Engineer: The binder covers a patch of strands, loops and a stretch of helix on a bacterial tail terminator protein.

The target sequence is: MTDLHDREAPDSEDFVVHWLAPLLRSATERETDDVLPFAVVQQISGDDDVDTGTAEDAIQVDWFDRARDGMEAAQRSKLTAREGHRRMLLLAHDLPAIEVSDGTTVGADYLTTTMKPTRMPYADEKIVRYVSRYRLGTSFVAAP

The starting minibinder, 64 residues long, is: SRNEAIAKVFIALFASLKEYLEAKRAGEPFEGEDEIKDDISALRGLSPIAGERAVELYERVKRA

Computed backbone of the complex, before any changes:
Amino acid sequence: MTDLHDREAPDSEDFVVHWLAPLLRSATERETDDVLPFAVVQQISGDDDVDTGTAEDAIQVDWFDRARDGMEAAQRSKLTAREGHRRMLLLAHDLPAIEVSDGTTVGADYLTTTMKPTRMPYADEKIVRYVSRYRLGTSFVAAP
Amino acid sequence: SRNEAIAKVFIALFASLKEYLEAKRAGEPFEGEDEIKDDISALRGLSPIAGERAVELYERVKRA
């Protein structure tokens, strides 16, 4: 038990935000004024196993875009979401270890897709939202 | 797919490691170490990175 005293489940949201940063702006919350395209990363459920020091988290990514580059909002946002999904599939292929904001290094053990990018309703008709979901496996990290 | 295979083997490995820890804490023999080693070997074949992660996890669990 002493080993687990010093270890904890990683911040999966911040991990994914760091992974997406080279592609587009992203965060765990979206402000109305945020520049598009934008991704919102949210952990929507998860299980920690303190015995093995492992976690599996359900991650949702919302992809937002608007009409631009000669495309209507629906077309442009679909392309943004497909590019974002491709980037997430690279996460599953590369299984990267990334230093996140709290200084810990988080490594992915596995990532699978539970929902491919799907258009969802959004209040602002000028913005089109796509949502994808993933199951992300990680191992506990040293507590900061 | 390869990604789904990695996830399935890791999930099976996590279950086996949990059984190992439970047996160890109860002072009982554990019969599944060959299965753990087979899972690690399968992960190495799917991804050297996944295999390395699995080895690190197994070593940590053995020391717990």
């Amino acid at each position: 038990m002493t080993d687990l005293h010093d270890r904890e489940a990683p911040d999966s949201e911040d991990f994914v935000v760091h992974w997406l940063a080279p592609l587009l702006r992203s965060a765990t919350e979206r402000e109305t004024d945020d520049v598009l395209p934008f991704a919102v990363v949210q952990q929507i459920s998860g299980d920690d196993d303190v015995d093995t020091g492992t976690a599996e988290d359900a991650i949702q990514v919302d992809w937002f875009d608007r009409a631009r580059d000669g495309m209507e909002a629906a077309q442009r946002s679909k392309l943004t979401a497909r590019e974002g999904h491709r980037r997430m599939l690279l996460l599953a292929h590369d299984l990267p270890a990334i230093e996140v904001s709290d200084g810990t290094t988080v490594g992915a053990d596995y990532l699978t897709t539970t929902m491919k990018p799907t258009r969802m309703p959004y209040a602002d008709e000028k913005i089109v939202r796509y949502v994808s979901r993933y199951r992300l496996g990680t191992s506990f990290v040293a507590a900061p | 797919s390869r990604n789904e295979a990695i996830a399935k083997v890791f999930i099976a490995l996590f279950a086996s490691l949990k059984e190992y820890l439970e047996a160890k804490r109860a002072g009982e023999p554990f019969e599944g170490e060959d299965e753990i080693k087979d899972d690690i070997s399968a992960l190495r074949g799917l991804s050297p990175i996944a295999g390395e992660r699995a080895v690190e996890l197994y070593e940590r669990v053995k020391r717990a």

How are its variants judged?

Analyst: Every outcome comes from evaluating the interface of a predicted structure, so both are computed rather than measured. Each round makes substitutions in the working design, the best binder so far, which is replaced only when a variant ranks higher.

Engineer: We begin with phenylalanine in place of Ala7, which rests against the target's Tyr110 from helix 1. What happens?

Analyst: It ranks lower, and the binder cannot be placed reliably. The space beside that tyrosine may suit a methyl group but not a ring.

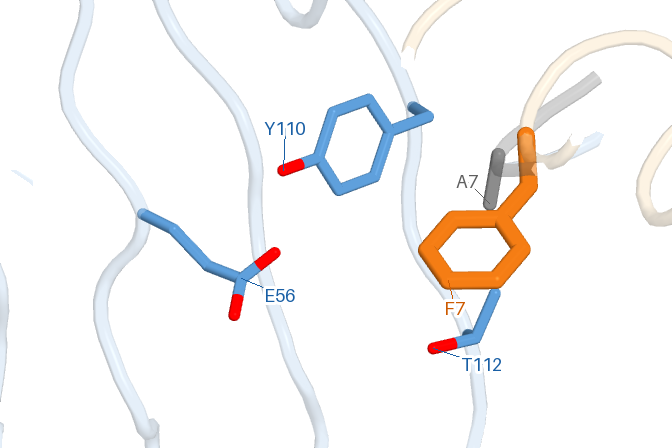
Phenylalanine (orange) in place of Ala7 (gray), with target residues Glu56, Tyr110 and Thr112 in blue. The close-ups each come from a single predicted structure, whose polar contacts are dashed; only those that persist from model to model count as bonds in the text.

Engineer: What about isoleucine in place of Arg60? That helix 3 arginine lies against the target's Arg7, positive beside positive.

Analyst: A predicted loss, with no dependable binding position. Removing the apparent repulsion is evidently not enough; arginine may offer something that compensates.

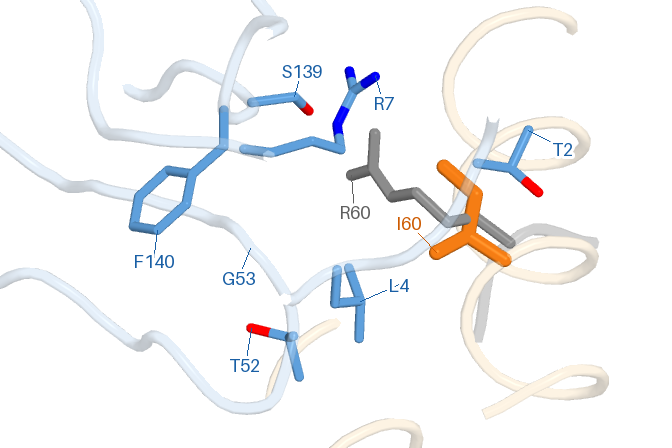
Isoleucine in place of Arg60, with the target's Arg7, Thr52 and Phe140.

Engineer: Next come arginine in place of Glu4, which grazes the target's Thr112, and glutamine in place of Arg63, which has no steady partner.

Analyst: The ranking is essentially unchanged, so neither is kept. Arg4 still grazes Thr112, Gln63 brushes the target's Met1, and the binder's Arg2 gains a hydrogen bond to the backbone of the target's His93. Both substituted positions seem peripheral here.

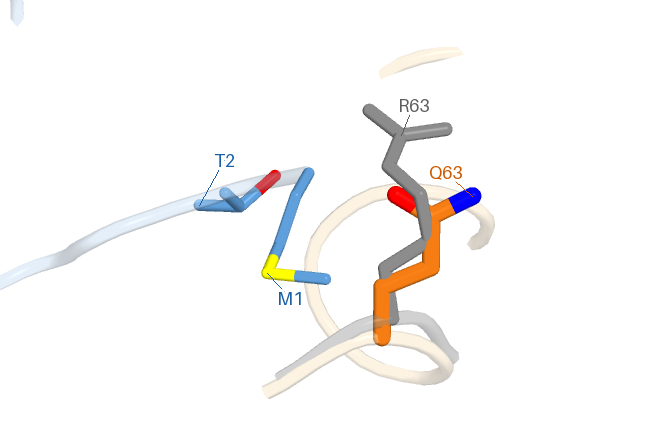
Glutamine in place of Arg63, with the target's Met1 and Thr2.

Engineer: And tyrosine in place of Arg53? From helix 3, that arginine meets the target's Gly107 and hydrogen-bonds to its backbone at Leu95 and Ala108.

Analyst: That is predicted to destabilize the complex severely, and no clear arrangement emerges. Arginine's flexible chain ends in a group that can donate hydrogen bonds to several backbone carbonyls, which a rigid tyrosine probably cannot imitate.

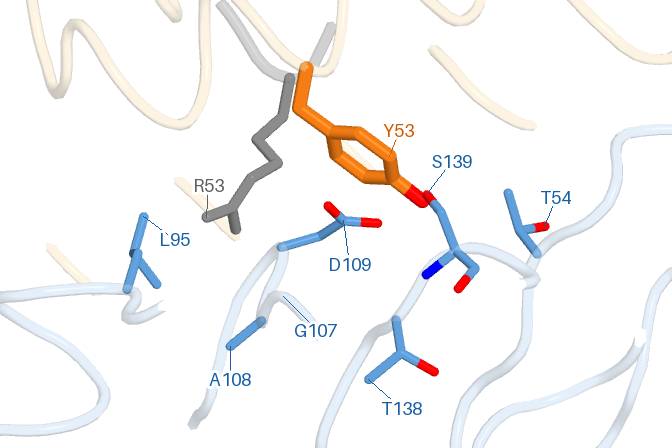
Tyrosine in place of Arg53, overlaid on the earlier pose, with the target's Leu95, Gly107 and Ala108.

Engineer: Now take tyrosine in place of Asn3, which contacts the target's Ala92, with tryptophan in place of Ala50, which just reaches the target's Leu95.

Analyst: Predicted affinity is far lower, and the placement is uncertain. Either large ring could crowd the target's helix or the loop after it, but their effects cannot be separated.

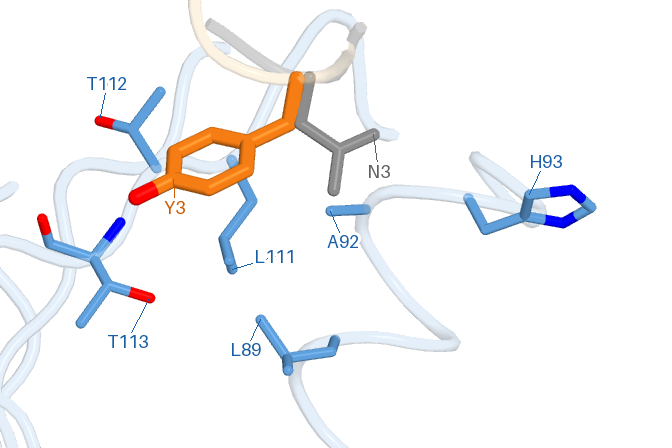
Tyrosine in place of Asn3, overlaid on the earlier pose, with the target's Leu89, Ala92 and His93.

Engineer: How about isoleucine in place of Arg25, which forms a salt bridge with the target's Asp51, plus glutamate in place of Arg60, beside the target's Arg7?

Analyst: The pair ranks lower, without a trustworthy pose. Glutamate could in principle attract that arginine, but the loss of either original side chain may outweigh any benefit.

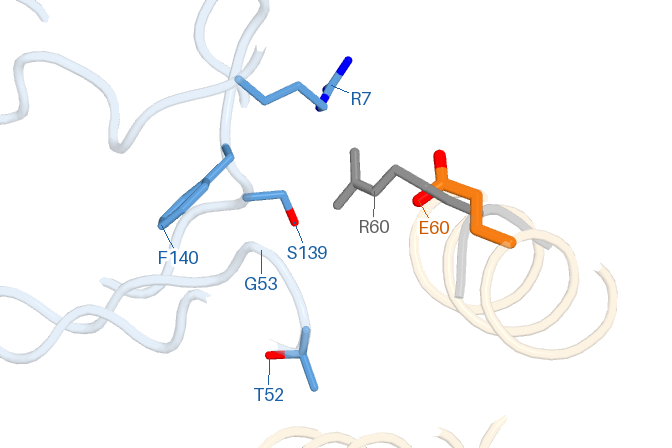
Glutamate in place of Arg60, overlaid on the earlier pose, with the target's Arg7 and Phe140.

Engineer: Then isoleucine in place of Phe10, which lies on the target's Asp109 and Tyr110, and glutamine in place of Arg60, next to the target's Arg7?

Analyst: A large predicted loss, leaving no reliable contacts to inspect. Isoleucine may cover that strand less well than a flat ring, though glutamine could share the blame.

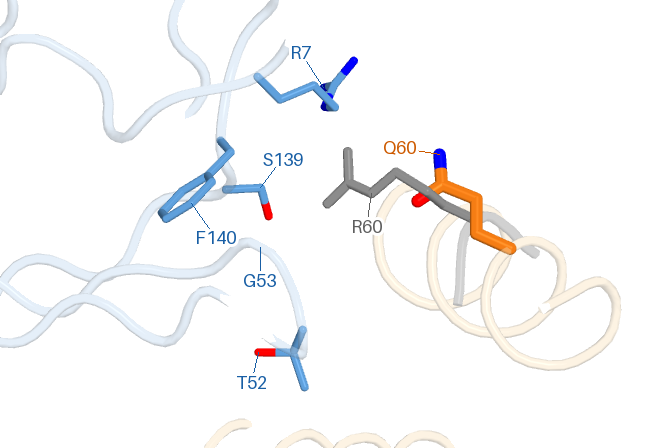
Glutamine in place of Arg60, overlaid on the earlier pose, with the target's Arg7, Gly53 and Phe140.

Engineer: Consider tyrosine in place of Arg2, which skims the target's Ala92 and His93, with leucine in place of Ala7, against the target's Tyr110.

Analyst: They are predicted to destabilize the complex, and its geometry is unresolved. Both larger residues tried at position 7 accompany losses, suggesting tight space, although Tyr2 may contribute here.

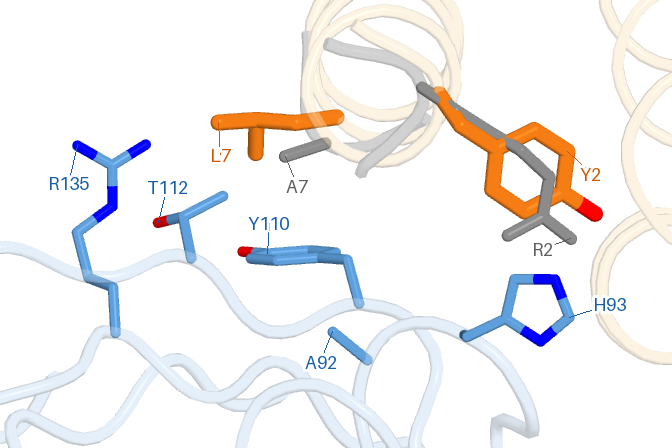
Leucine in place of Ala7 and tyrosine in place of Arg2, with the target's Ala92, His93 and Tyr110.

Engineer: What of phenylalanine in place of Leu21, which sits on the target's Asp51 and Thr52, and methionine in place of Arg60, by the target's Arg7?

Analyst: Predicted affinity is lower, so the starting sequence remains the working design. With the binder's position in doubt, the contacts offer no explanation.

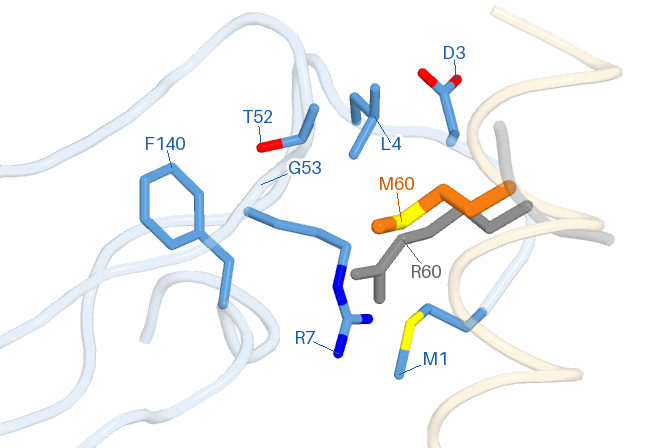
Methionine in place of Arg60, with the target's Leu4, Arg7 and Phe140.

Engineer: This round has glutamine in place of Ile6, which lightly touches the target's Asp109 and Tyr110, and aspartate in place of Ser16, which has no lasting target contact.

Analyst: It ranks far higher, and both enter the working design. Gln6 hydrogen-bonds to the target backbone at Ala92 and Asp109, while Asp16 has no steady partner. The binder's Ile49 now meets the target's Leu95, and the target's Asp109 gains contact with the binder's Phe14 and a salt bridge with its Arg53. The binder's Arg60 leaves the target's Arg7. The whole binder may sit better, but neither substitution can claim the credit alone.

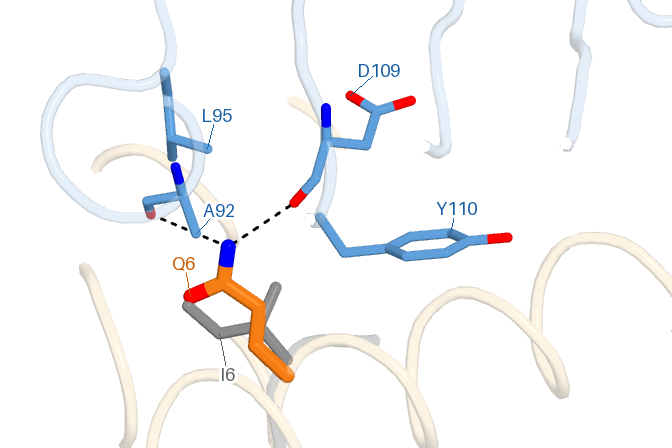
Glutamine in place of Ile6, with the target's Ala92, Asp109 and Tyr110.

Engineer: What does tyrosine in place of Leu21 do, where leucine meets the target's loop at Asp51 and Thr52?

Analyst: It brings a predicted loss. Tyr21 keeps Asp51 but loses Thr52. The binder's Arg25 and Arg53 lose their salt bridges, and its Glu22 nears the like-charged Asp51. New bonds from the binder's Lys18 and Asn3 apparently fail to compensate. The ring may be displacing helix 1, which would also fit the earlier phenylalanine.

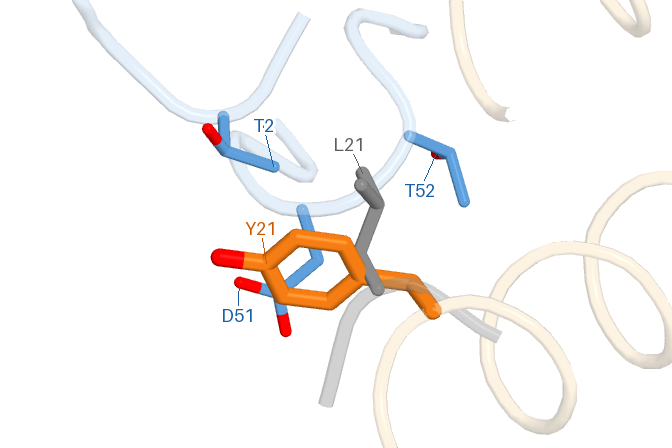
Tyrosine in place of Leu21, with the target's Asp51 and Thr52.

Engineer: Next is phenylalanine in place of both Ala50 and Arg60. Ala50 grazes the target's Leu95; Arg60 now leans on the target's Phe140 and hydrogen-bonds to its backbone at Thr52, Gly53 and Phe140.

Analyst: This ranks far lower, with no convincing placement. Phenylalanine's side chain cannot make those hydrogen bonds, and bulk at position 50 may add to the damage.

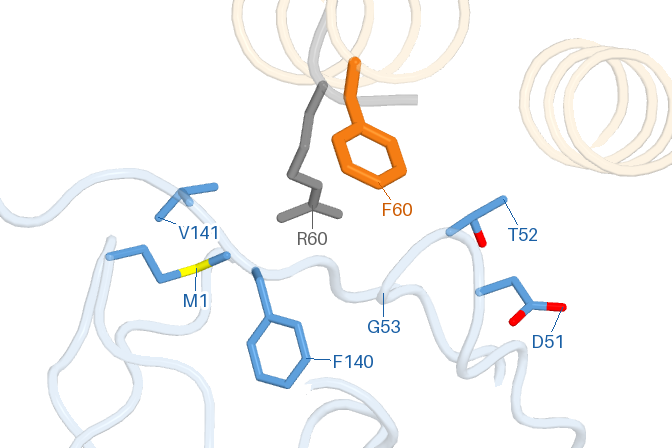
Phenylalanine in place of Arg60, overlaid on the earlier pose, with the target's Thr52, Gly53 and Phe140.

Engineer: And leucine in place of Arg60 alone, starting from those same contacts?

Analyst: Leucine is predicted to destabilize the complex. It settles against the target's Met1 and Leu4 without the backbone bonds, and the binder's Phe14 loses the target's Tyr110. Arginine's reach and hydrogen bonding seem hard to replace, consistent with every replacement tried here.

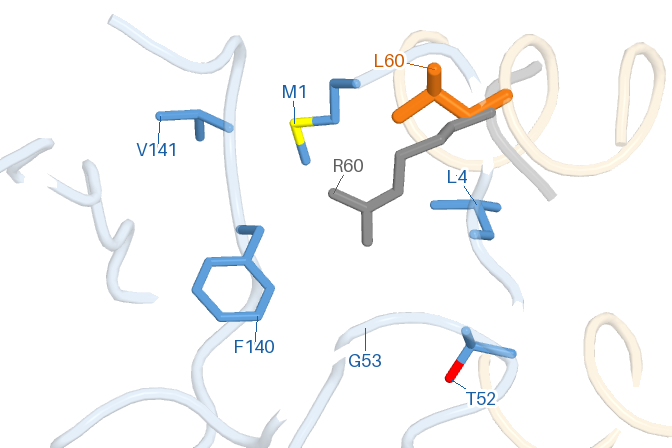
Leucine in place of Arg60, with the target's Met1, Leu4 and Phe140.

Engineer: Suppose we have valine in place of Ala50, at the edge of the target's Leu95, and lysine in place of Leu57, which rests on the target's Thr54.

Analyst: Predicted affinity is much lower, and the pose is unreliable. Lysine may bury a charge where leucine fits comfortably. Every enlargement of Ala50 also accompanies a large loss, but none is tested alone.

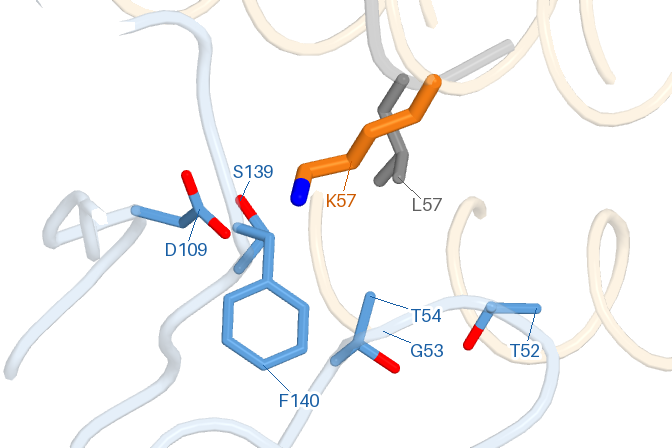
Lysine in place of Leu57, overlaid on the earlier pose, with the target's Gly53, Thr54 and Asp109.

Engineer: How about arginine in place of Phe14, which contacts the target's Thr54, Asp109 and Tyr110, with tyrosine in place of Asp39, a helix 2 residue without steady target contact?

Analyst: A predicted gain, and both join the working design. Arg14 still lies against Thr54 and Tyr110, and adds a salt bridge with Asp109 and hydrogen bonds to Tyr110 and the target backbone at Ala55 and Thr138. Elsewhere in the binder, Lys18 pairs with the target's Asp51, Arg60 returns beside the target's Arg7, Arg53 gives up its salt bridge, and Gln6 loses its bond to the target's Ala92. Tyr39 makes no steady contact, so arginine's fit to this polar site is the likelier cause, though it is not isolated.

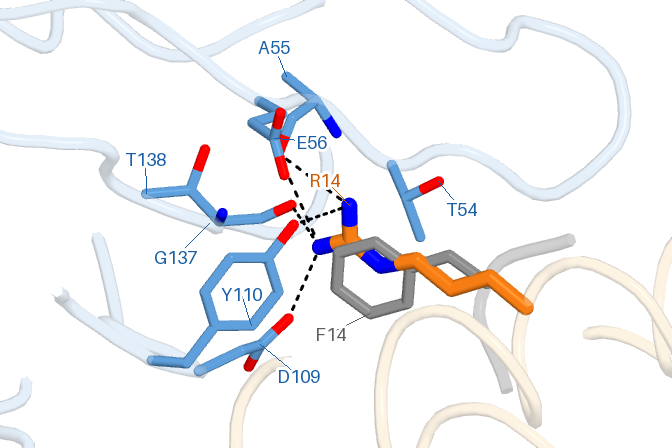
Arginine in place of Phe14, with the target's Ala55, Asp109, Tyr110 and Thr138.

Engineer: Then glutamine in place of Arg14, at the center of that network, and tyrosine in place of Arg63, which now forms a salt bridge with the target's Asp3?

Analyst: The variant ranks far lower. Gln14 retains only the target's Thr54, Tyr63 merely brushes its Thr2, and the binder's Leu21 loses the target's Thr52. Glutamine probably lacks the length and charge for the network, though losing Arg63 may matter too.

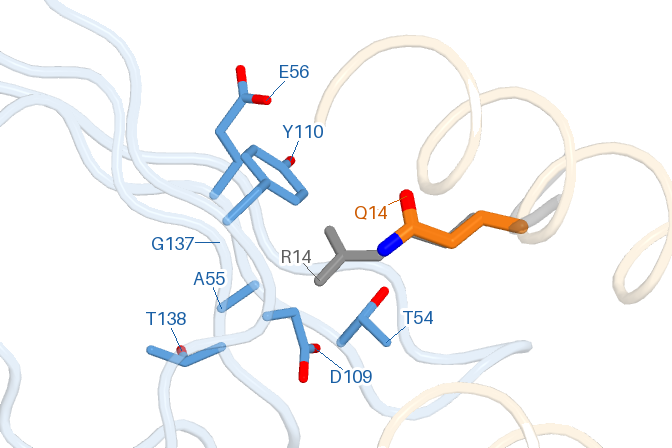
Glutamine in place of Arg14, with the target's Thr54, Asp109 and Tyr110.

Engineer: And isoleucine in place of Gln6, which hydrogen-bonds to the target backbone at Asp109?

Analyst: Restoring the original residue is predicted to stabilize the complex, and it is kept. Ile6 only skims the target's Asp109 and Tyr110, while the binder's Asn3 regains contact with the target's Ala92. Those contacts hardly explain the gain. It suggests that Asp16 contributes to the earlier jump, or that glutamine's value depends on its neighbors.

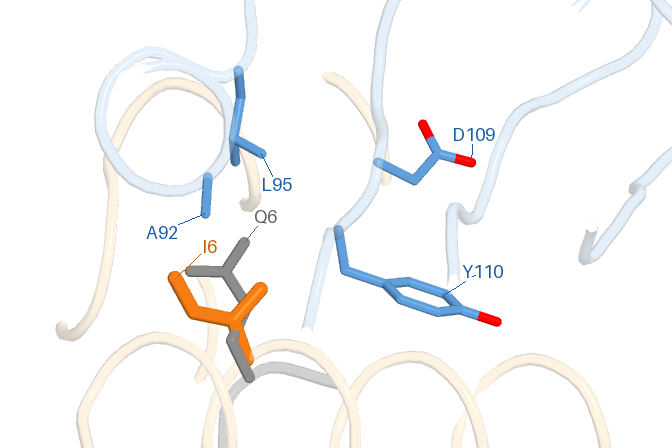
Isoleucine in place of Gln6, with the target's Ala92, Asp109 and Tyr110.

Engineer: Which design is best overall?

Analyst: The one carrying Arg14, Asp16 and Tyr39, which ranks far higher than the start and has a confidently predicted interface: SRNEAIAKVFIALRADLKEYLEAKRAGEPFEGEDEIKDYISALRGLSPIAGERAVELYERVKRA

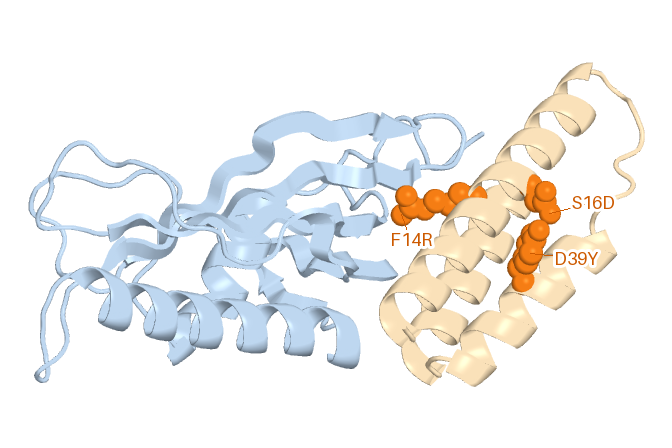
The final complex, with the target pale blue, the binder pale orange and side chains that differ from the start as orange spheres.

Engineer: So what does this target want from a binder?

Analyst: The predictions favor an interface carried by helices 1 and 3. On helix 1, a small Ala7 and hydrophobic Phe10 and Ile11 surround the target's Tyr110. Position 14 suits arginine, which combines that packing with a salt bridge to the target's Asp109 and backbone hydrogen bonds. Further along, positive Lys18 and Arg25 meet the target's Asp51, with Lys18 also reaching its Asp49 and Leu21 resting on the loop.

On helix 3, they favor Arg53 for bonding to the target backbone, a nonpolar Leu57 against the target's Thr54, and Arg60 despite the positive charge nearby. They disfavor aromatic rings at binder positions 7, 21 and 53, and hydrophobic replacements for Arg60. On the weaker evidence of paired substitutions, they also argue against enlarging Ala50, placing a charge at position 57, or shortening Arg14 to a neutral side chain.